Mutating a minibinder against an Undibacterium substrate-binding protein

The target was a periplasmic substrate-binding protein from Undibacterium, possibly just one domain of the full protein, and the binder was a helical design of 67 residues.

Target sequence: MNFLFRSVILFGTLVSGFAHANDNITVSFNERPPYLTQGTDGAASGLIGTAASEAFKAAGLDVTWSKVPPNRQLIVVKEGGNNCAIGWFKTPERTQFAKFTNPIYRDKPTIILANPKFEGKDGSKLSDLLTAKGVRVLVKENFSYGGFIDGKLESLKPTLVKSNGTPSQMLQLIHAHTADFMFASEEESKYLIEQSGVASNSLKQLKAADMPNGEFRYIMCSNQVPDSVISRLNKVIKFK

Starting binder sequence: MSEFEEAFDELFDENDGLLPVDQLERFVREFHRAGLVTYEEMLFVRQFLPDKSKPRYLRFVNRLARE

The two are predicted to dock like this:
Amino acid sequence: MNFLFRSVILFGTLVSGFAHANDNITVSFNERPPYLTQGTDGAASGLIGTAASEAFKAAGLDVTWSKVPPNRQLIVVKEGGNNCAIGWFKTPERTQFAKFTNPIYRDKPTIILANPKFEGKDGSKLSDLLTAKGVRVLVKENFSYGGFIDGKLESLKPTLVKSNGTPSQMLQLIHAHTADFMFASEEESKYLIEQSGVASNSLKQLKAADMPNGEFRYIMCSNQVPDSVISRLNKVIKFK
Amino acid sequence: MSEFEEAFDELFDENDGLLPVDQLERFVREFHRAGLVTYEEMLFVRQFLPDKSKPRYLRFVNRLARE
Repeated sequence: MNFLFRSVILFGTLVSGFAHANDNITVSFNERPPYLTQGTDGAASGLIGTAASEAFKAAGLDVTWSKVPPNRQLIVVKEGGNNCAIGWFKTPERTQFAKFTNPIYRDKPTIILANPKFEGKDGSKLSDLLTAKGVRVLVKENFSYGGFIDGKLESLKPTLVKSNGTPSQMLQLIHAHTADFMFASEEESKYLIEQSGVASNSLKQLKAADMPNGEFRYIMCSNQVPDSVISRLNKVIKFK
Repeated sequence: MSEFEEAFDELFDENDGLLPVDQLERFVREFHRAGLVTYEEMLFVRQFLPDKSKPRYLRFVNRLARE
């Protein structure tokens, strides 16, 4: 077998690979304002969605946007094909079945959304807020707030008010002073307040001094998505 | 879509796709006590756990099914 024959095979393989690399990518997302909404053109929008859709566009990739629940997003990425999902945390287990871009967003630290009558101060340690005399902390039943908050709740054992309500219903419990405060996403709380029409001074936001930084969010693609797609996205992602 | 499936979709989304096994066990027990989940549905959601948690969850589901 001569050198020209090996060169012809390699050229044919590369042409097939480039044609395959231009295939349409299905990119999955779900509604979760303000992180993720569907824009008027069908593409993902919002804090995470716009970052992702601009990256795909700037990379010159041919994309079909698919709005499906997060559990379906994980299934389709694990099954393979030309599938990506946006706004996912990177875990060691997920890197076994998926490829990740550079981060596209970082969540803000968890905040405390409090009734104005709660006397706790912005910038306090979380333990000081949780041990305030007579404090009543609203928590969603059967929910984890992460290791730091859950650990403080376990060790300090403040009085809990438990709810299975929606985010809006839980906001109303704080407003009505059924409990003094709850833990909330800063991004989601701002959105809920703006949508509800509640006056901006009818609740107060406290940032605990020792609250951990939020996690990074990524574009997660199946292992069958070419590495060149990941590298093209990484070249245009503007997250710093 | 069943009431269990809809509620699981919300649970999974609210946890940002990071579902601890003890939290799933409590969620499933609540639906099982209410008669609102099937054995097949309880098995279906196992795939969303970390691999290290899947054997524990399977044992939990099988114990629950015998109650």

The site combined a largely nonpolar patch (target P69, P70, L74, I75, W88 and F89, with the polar N71 among them) with charged side chains such as R32, E93, K140 and R217 and a loop running through N142, F143 and S144. The binder lay against it with its first helix and the loop that follows, while its other three helices added contacts of their own.

Structures and outcomes alike were computed, not measured, with each effect judged by comparing predicted interfaces. Every mutant was made from, and compared with, the best design up to that point, which I call the parent sequence.

L18W was predicted to weaken binding greatly. Binder L18, in the loop after helix 1, rested against target F89. Tryptophan kept that contact and reached target T91 as well, and a few other contacts appeared, but binder D16 also ended up near target D107, a like charge. The larger ring may have pushed the loop into a less favorable position, in which case the added surface came at too high a price.

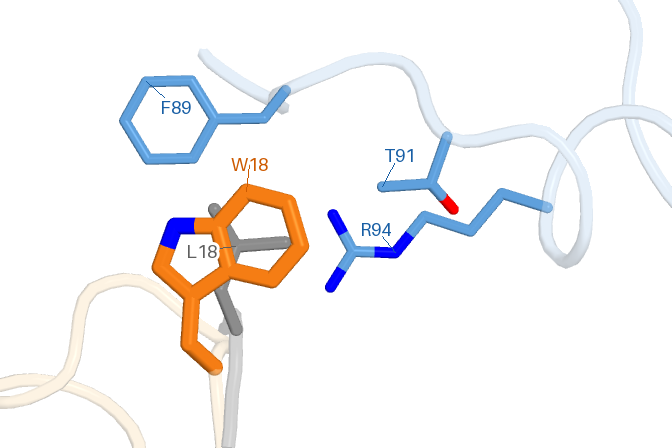
L18W beside target F89, T91 and R94, with the old side chain in gray, the new one in orange and the target's residues in blue. In every panel, a dashed line is a polar contact in that particular model; the description keeps to bonds found in a majority of the models.

Q23H ranked about level with the parent sequence. In binder helix 2, Q23 hydrogen bonded to the backbone of target N142 and lay against N142 and F143. Histidine gave up the hydrogen bond and extended the packing to target S144. The loss and the gain seem to have cancelled, and the mutation was not kept.

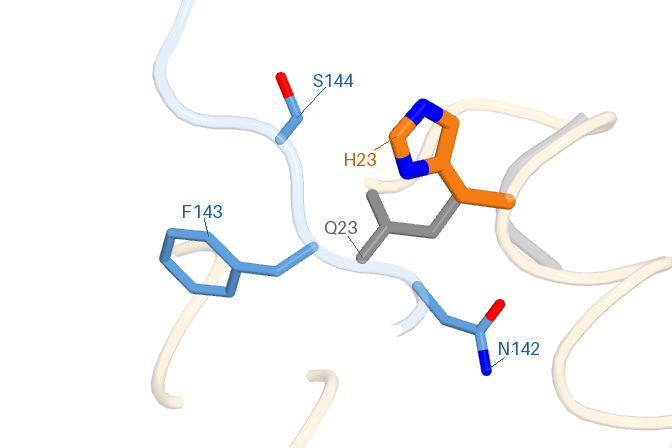
Q23H with target N142, F143 and S144.

D9L was predicted to destabilize the complex severely. The aspartate, on binder helix 1, touched target P69 and hydrogen bonded to target N71. Leucine is similar in shape, but its side chain cannot accept a hydrogen bond, so losing the link to N71 is a reasonable suspect. The mutant could not be placed reliably on the target, which left no new contacts to check that idea against.

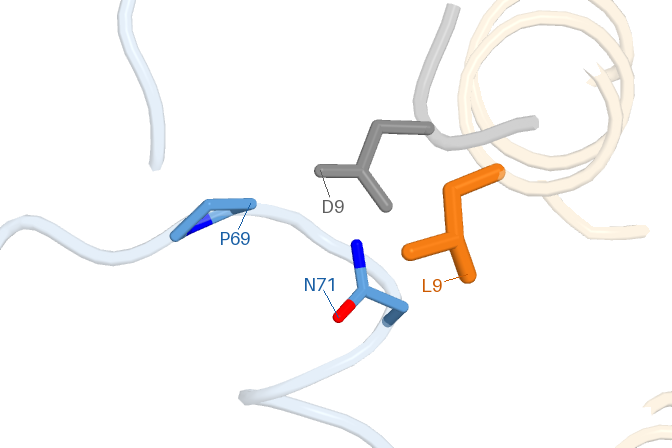
D9L with target P69 and N71.

With R26L, predicted binding was essentially unchanged. Binder R26, in helix 2, only grazed target N142, whereas leucine settled against it. Removing the positive charge and adding a little packing made no clear difference, as might be expected at the rim of an interface, and the parent sequence stayed.

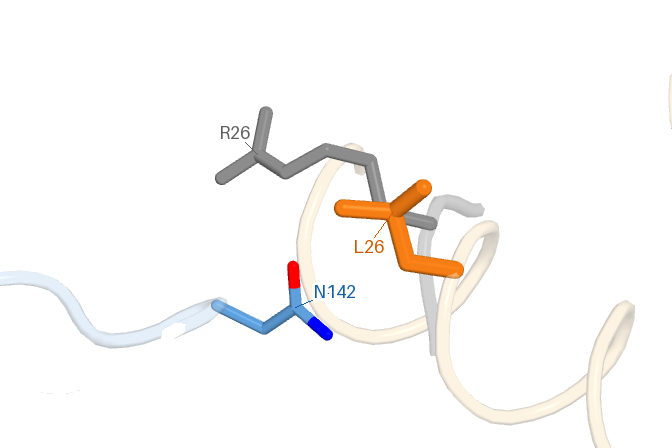
R26L with target N142.

F12E ranked far worse. Binder F12 projected from helix 1 onto target P70, N71 and W88, where a flat aromatic ring suits the proline and tryptophan surfaces. The mutant had no trustworthy binding mode. Glutamate probably fared so badly because it removed that ring and offered a carboxylate, which is costly to strip of water, to a mostly nonpolar spot.

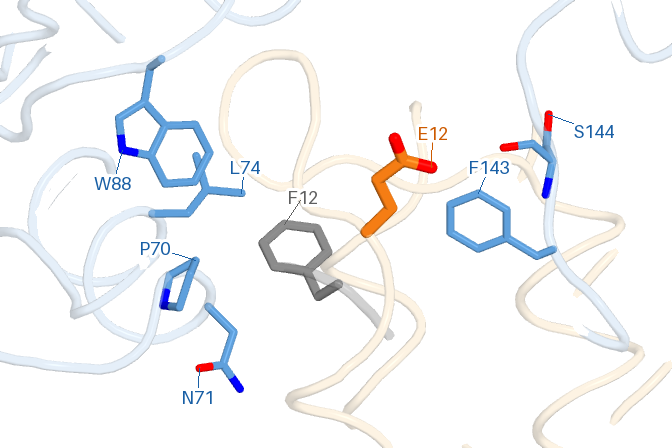
F12E laid onto the parent sequence's pose, with target P70, N71, L74, W88, F143 and S144.

R26K left the predicted stability of the complex about where it was. Lysine kept the positive charge and, like leucine, packed against target N142 where arginine had hardly reached it. With arginine, leucine and lysine all ranking alike, binder position 26 appeared to contribute little in this parent sequence, and arginine was retained.

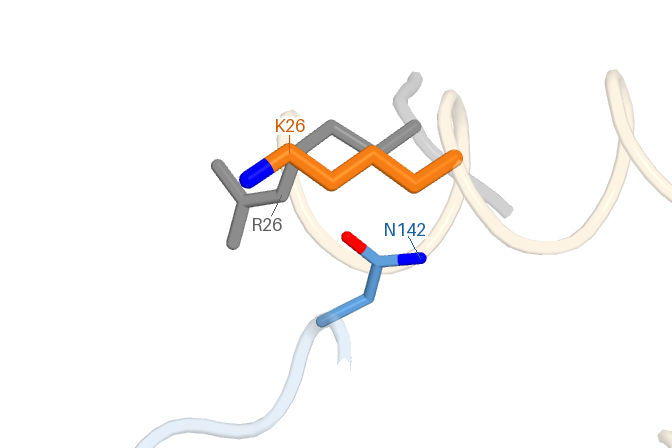
R26K with target N142.

D13V was predicted to weaken binding sharply. Binder D13, in helix 1, formed a salt bridge with target R32, a hydrogen bond to target N30 and, through its own backbone, a hydrogen bond to R32, while also touching P70. Valine still packed on R32 and P70 but made none of the polar interactions. A new contact between binder F48 and target L74 did not make up for them. Occupying the space was evidently not enough next to an arginine and an asparagine that offer hydrogen bond donors.

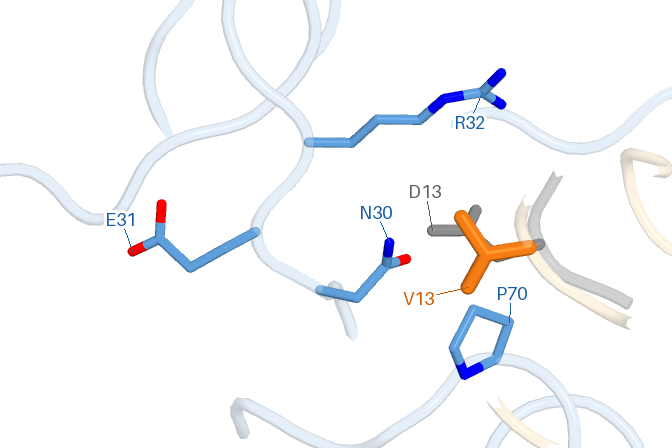
D13V with target N30, E31, R32 and P70.

For F8Q, the prediction was a large destabilization of the complex. Binder F8, in helix 1, merely brushed target N71, yet the glutamine mutant could not be docked with any certainty. So faint a contact does not explain the result. The ring may have supported the binder's own fold or held helix 1 in place, but that is a guess.

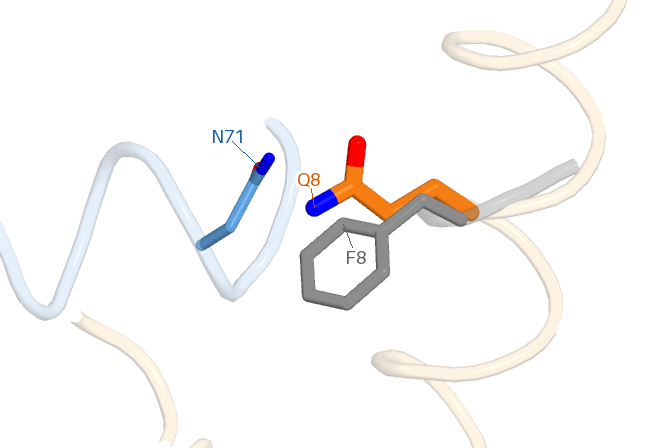
F8Q laid onto the parent sequence's pose, with target N71.

D13S ranked worse, though by less than D13V had. Serine preserved the packing on target P70 and the hydrogen bond from the binder backbone to target R32, but lost the salt bridge and the bond to N30. Elsewhere, binder R26 hydrogen bonded to target N142 and binder F48 reached target L74. Taken together, the two substitutions suggested that the carboxylate mattered, and that a small polar residue disturbed the local backbone less than a branched nonpolar one.

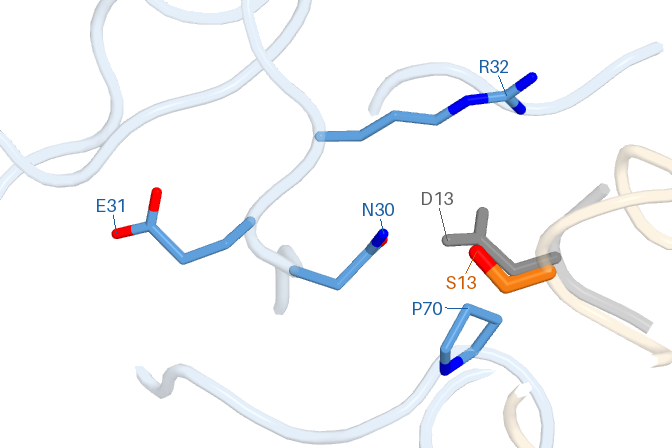
D13S with target N30, E31, R32 and P70.

D51R had no appreciable effect on predicted binding. Binder D51, in helix 4, sat against target E93, so reversing its charge might have looked like an easy gain. Arginine did remove the like-charge pairing, but it formed no salt bridge and lost the packing on E93. The hydrogen bond from the binder backbone to E93 survived, and binder R26 picked up one to target N142. The side chain at 51 may simply have been too exposed to water for its charge to matter much, and the mutation was not carried forward.

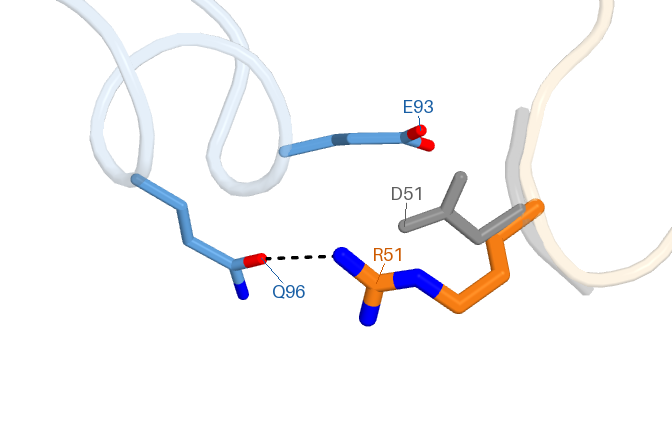
D51R with target E93 and Q96.

F12N was predicted to destabilize the complex heavily, and it too gave no dependable bound structure. Asparagine is neutral, so a misplaced charge could not be the whole story at binder position 12. What asparagine and glutamate both lack is a broad nonpolar face to lay over target P70 and W88, and that was the likeliest common cause.

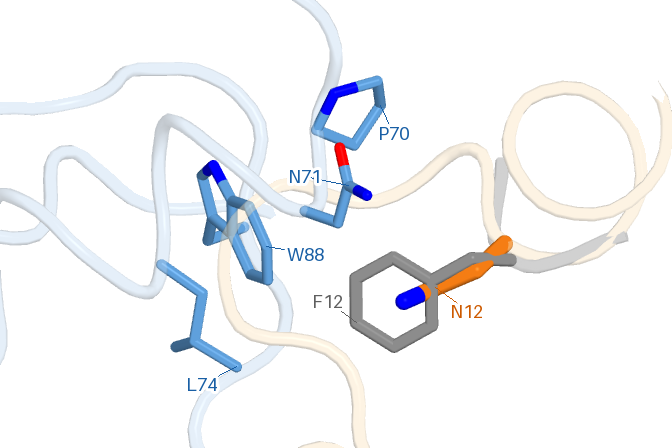
F12N laid onto the parent sequence's pose, with target P70, N71, L74 and W88.

P50K ranked far below the parent sequence. Binder P50, in the loop just before helix 4, made only glancing contact with target E93. Lysine could in principle have paired with that glutamate, but the mutant's position on the target was left uncertain. The contacts offered no explanation. Proline restricts the backbone, so it may have been shaping this turn.

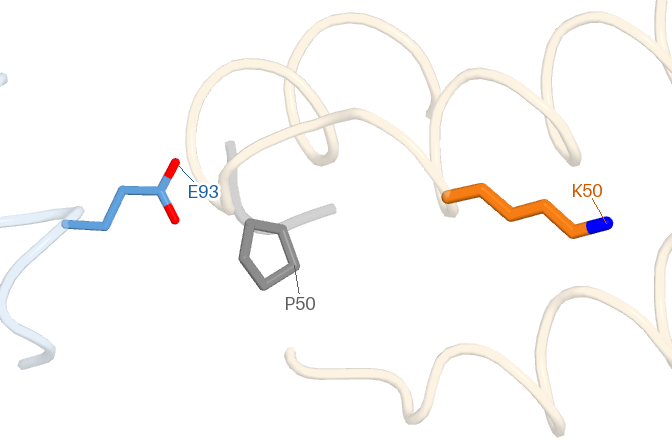
P50K laid onto the parent sequence's pose, with target E93.

L18Q was predicted to weaken binding, although less drastically than L18W. Glutamine still lay against target F89. Binder F44 and F48 gained contacts with target I75 and L74, respectively, while binder E30 lost its hydrogen bond to target N142. A polar amide is probably a poorer partner than leucine for a phenyl ring. With the bulkier tryptophan also ranking lower, position 18 seemed to favor a nonpolar side chain of moderate size.

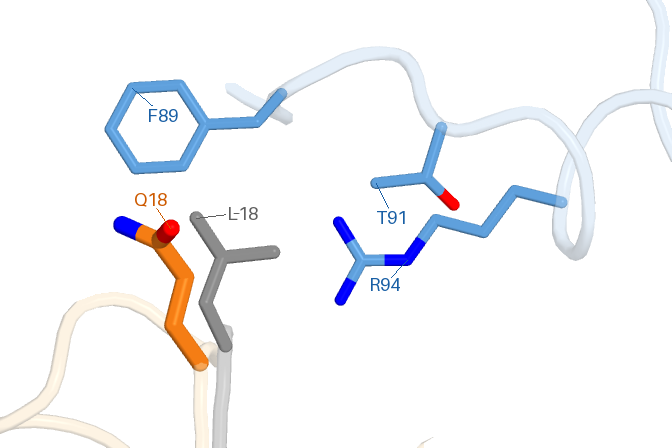
L18Q with target F89, T91 and R94.

P20K was predicted to strengthen binding. Binder P20, in the loop leading into helix 2, had no consistent contact with the target, whereas lysine reached target D150 and formed a salt bridge. The surroundings shifted too: binder N15 packed on target F143, and both R26 and the backbone of Q23 hydrogen bonded to target N142, while binder E30 let go of it. The new charge pair was the most direct explanation, though freeing the backbone from proline may have helped. The R26 bond had also appeared in level and lower-ranking mutants, so it was unlikely to be the cause alone. This mutant became the parent sequence.

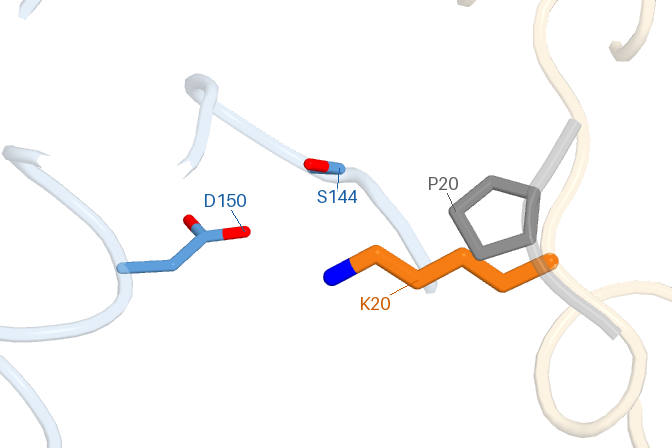
P20K with target S144 and D150.

Q23H, now made with K20 in place, ranked better than the new parent sequence. Histidine gave up the hydrogen bonds that binder Q23 made with target N142 and packed across N142, F143 and S144, as it had before. This time, binder L11 also came against N142 and binder N15 hydrogen bonded to that residue's backbone. A plausible reading is that P20K had repositioned this edge of the binder so that histidine let helix 1 fit more closely against the target loop. The mutation was kept, which shows why a neutral change can be worth retesting after a nearby residue has changed.

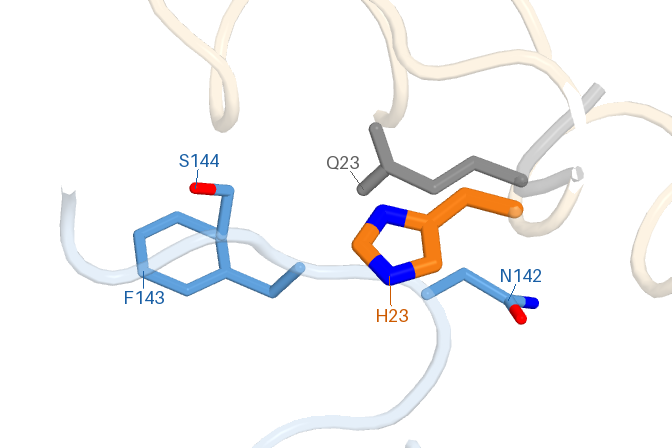
Q23H in the P20K background, with target N142, F143 and S144.

The best design overall was P20K+Q23H, which ranked far better than the starting binder and had a confidently predicted interface.

Final binder sequence: MSEFEEAFDELFDENDGLLKVDHLERFVREFHRAGLVTYEEMLFVRQFLPDKSKPRYLRFVNRLARE

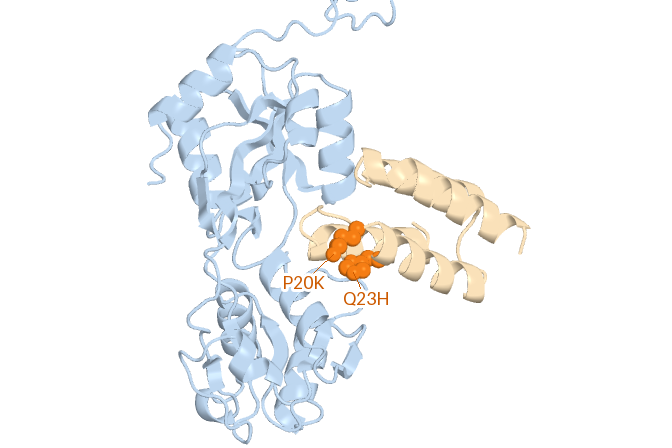
The whole final complex, with the target in pale blue, the binder in pale orange and the side chains that differ from the start as orange spheres.

For this target, the predictions favored an interface carried by binder helix 1 and the loop after it: an aromatic ring at 12 over target P70, N71 and W88, an aspartate at 13 for target R32 and N30, a hydrogen bond acceptor such as aspartate at 9 for target N71, and a medium-sized nonpolar residue at 18 against target F89. At the edge, they favored lysine at 20 for target D150 and, in its company, histidine at 23 along the target's N142 to S144 loop. Binder E14 paired with target K140, D16 paired with target R32 and R217, and F48 lay on target L74 and I75, though none of these was tested by mutation.

Binder positions 26 and 51 tolerated the substitutions tried but gained nothing from them. The predictions argued against polar residues at 12, nonpolar replacements for the aspartates at 9 and 13, and either extra bulk or polarity at 18. They also favored leaving binder F8 and P50 alone, however little those residues appeared to touch the target.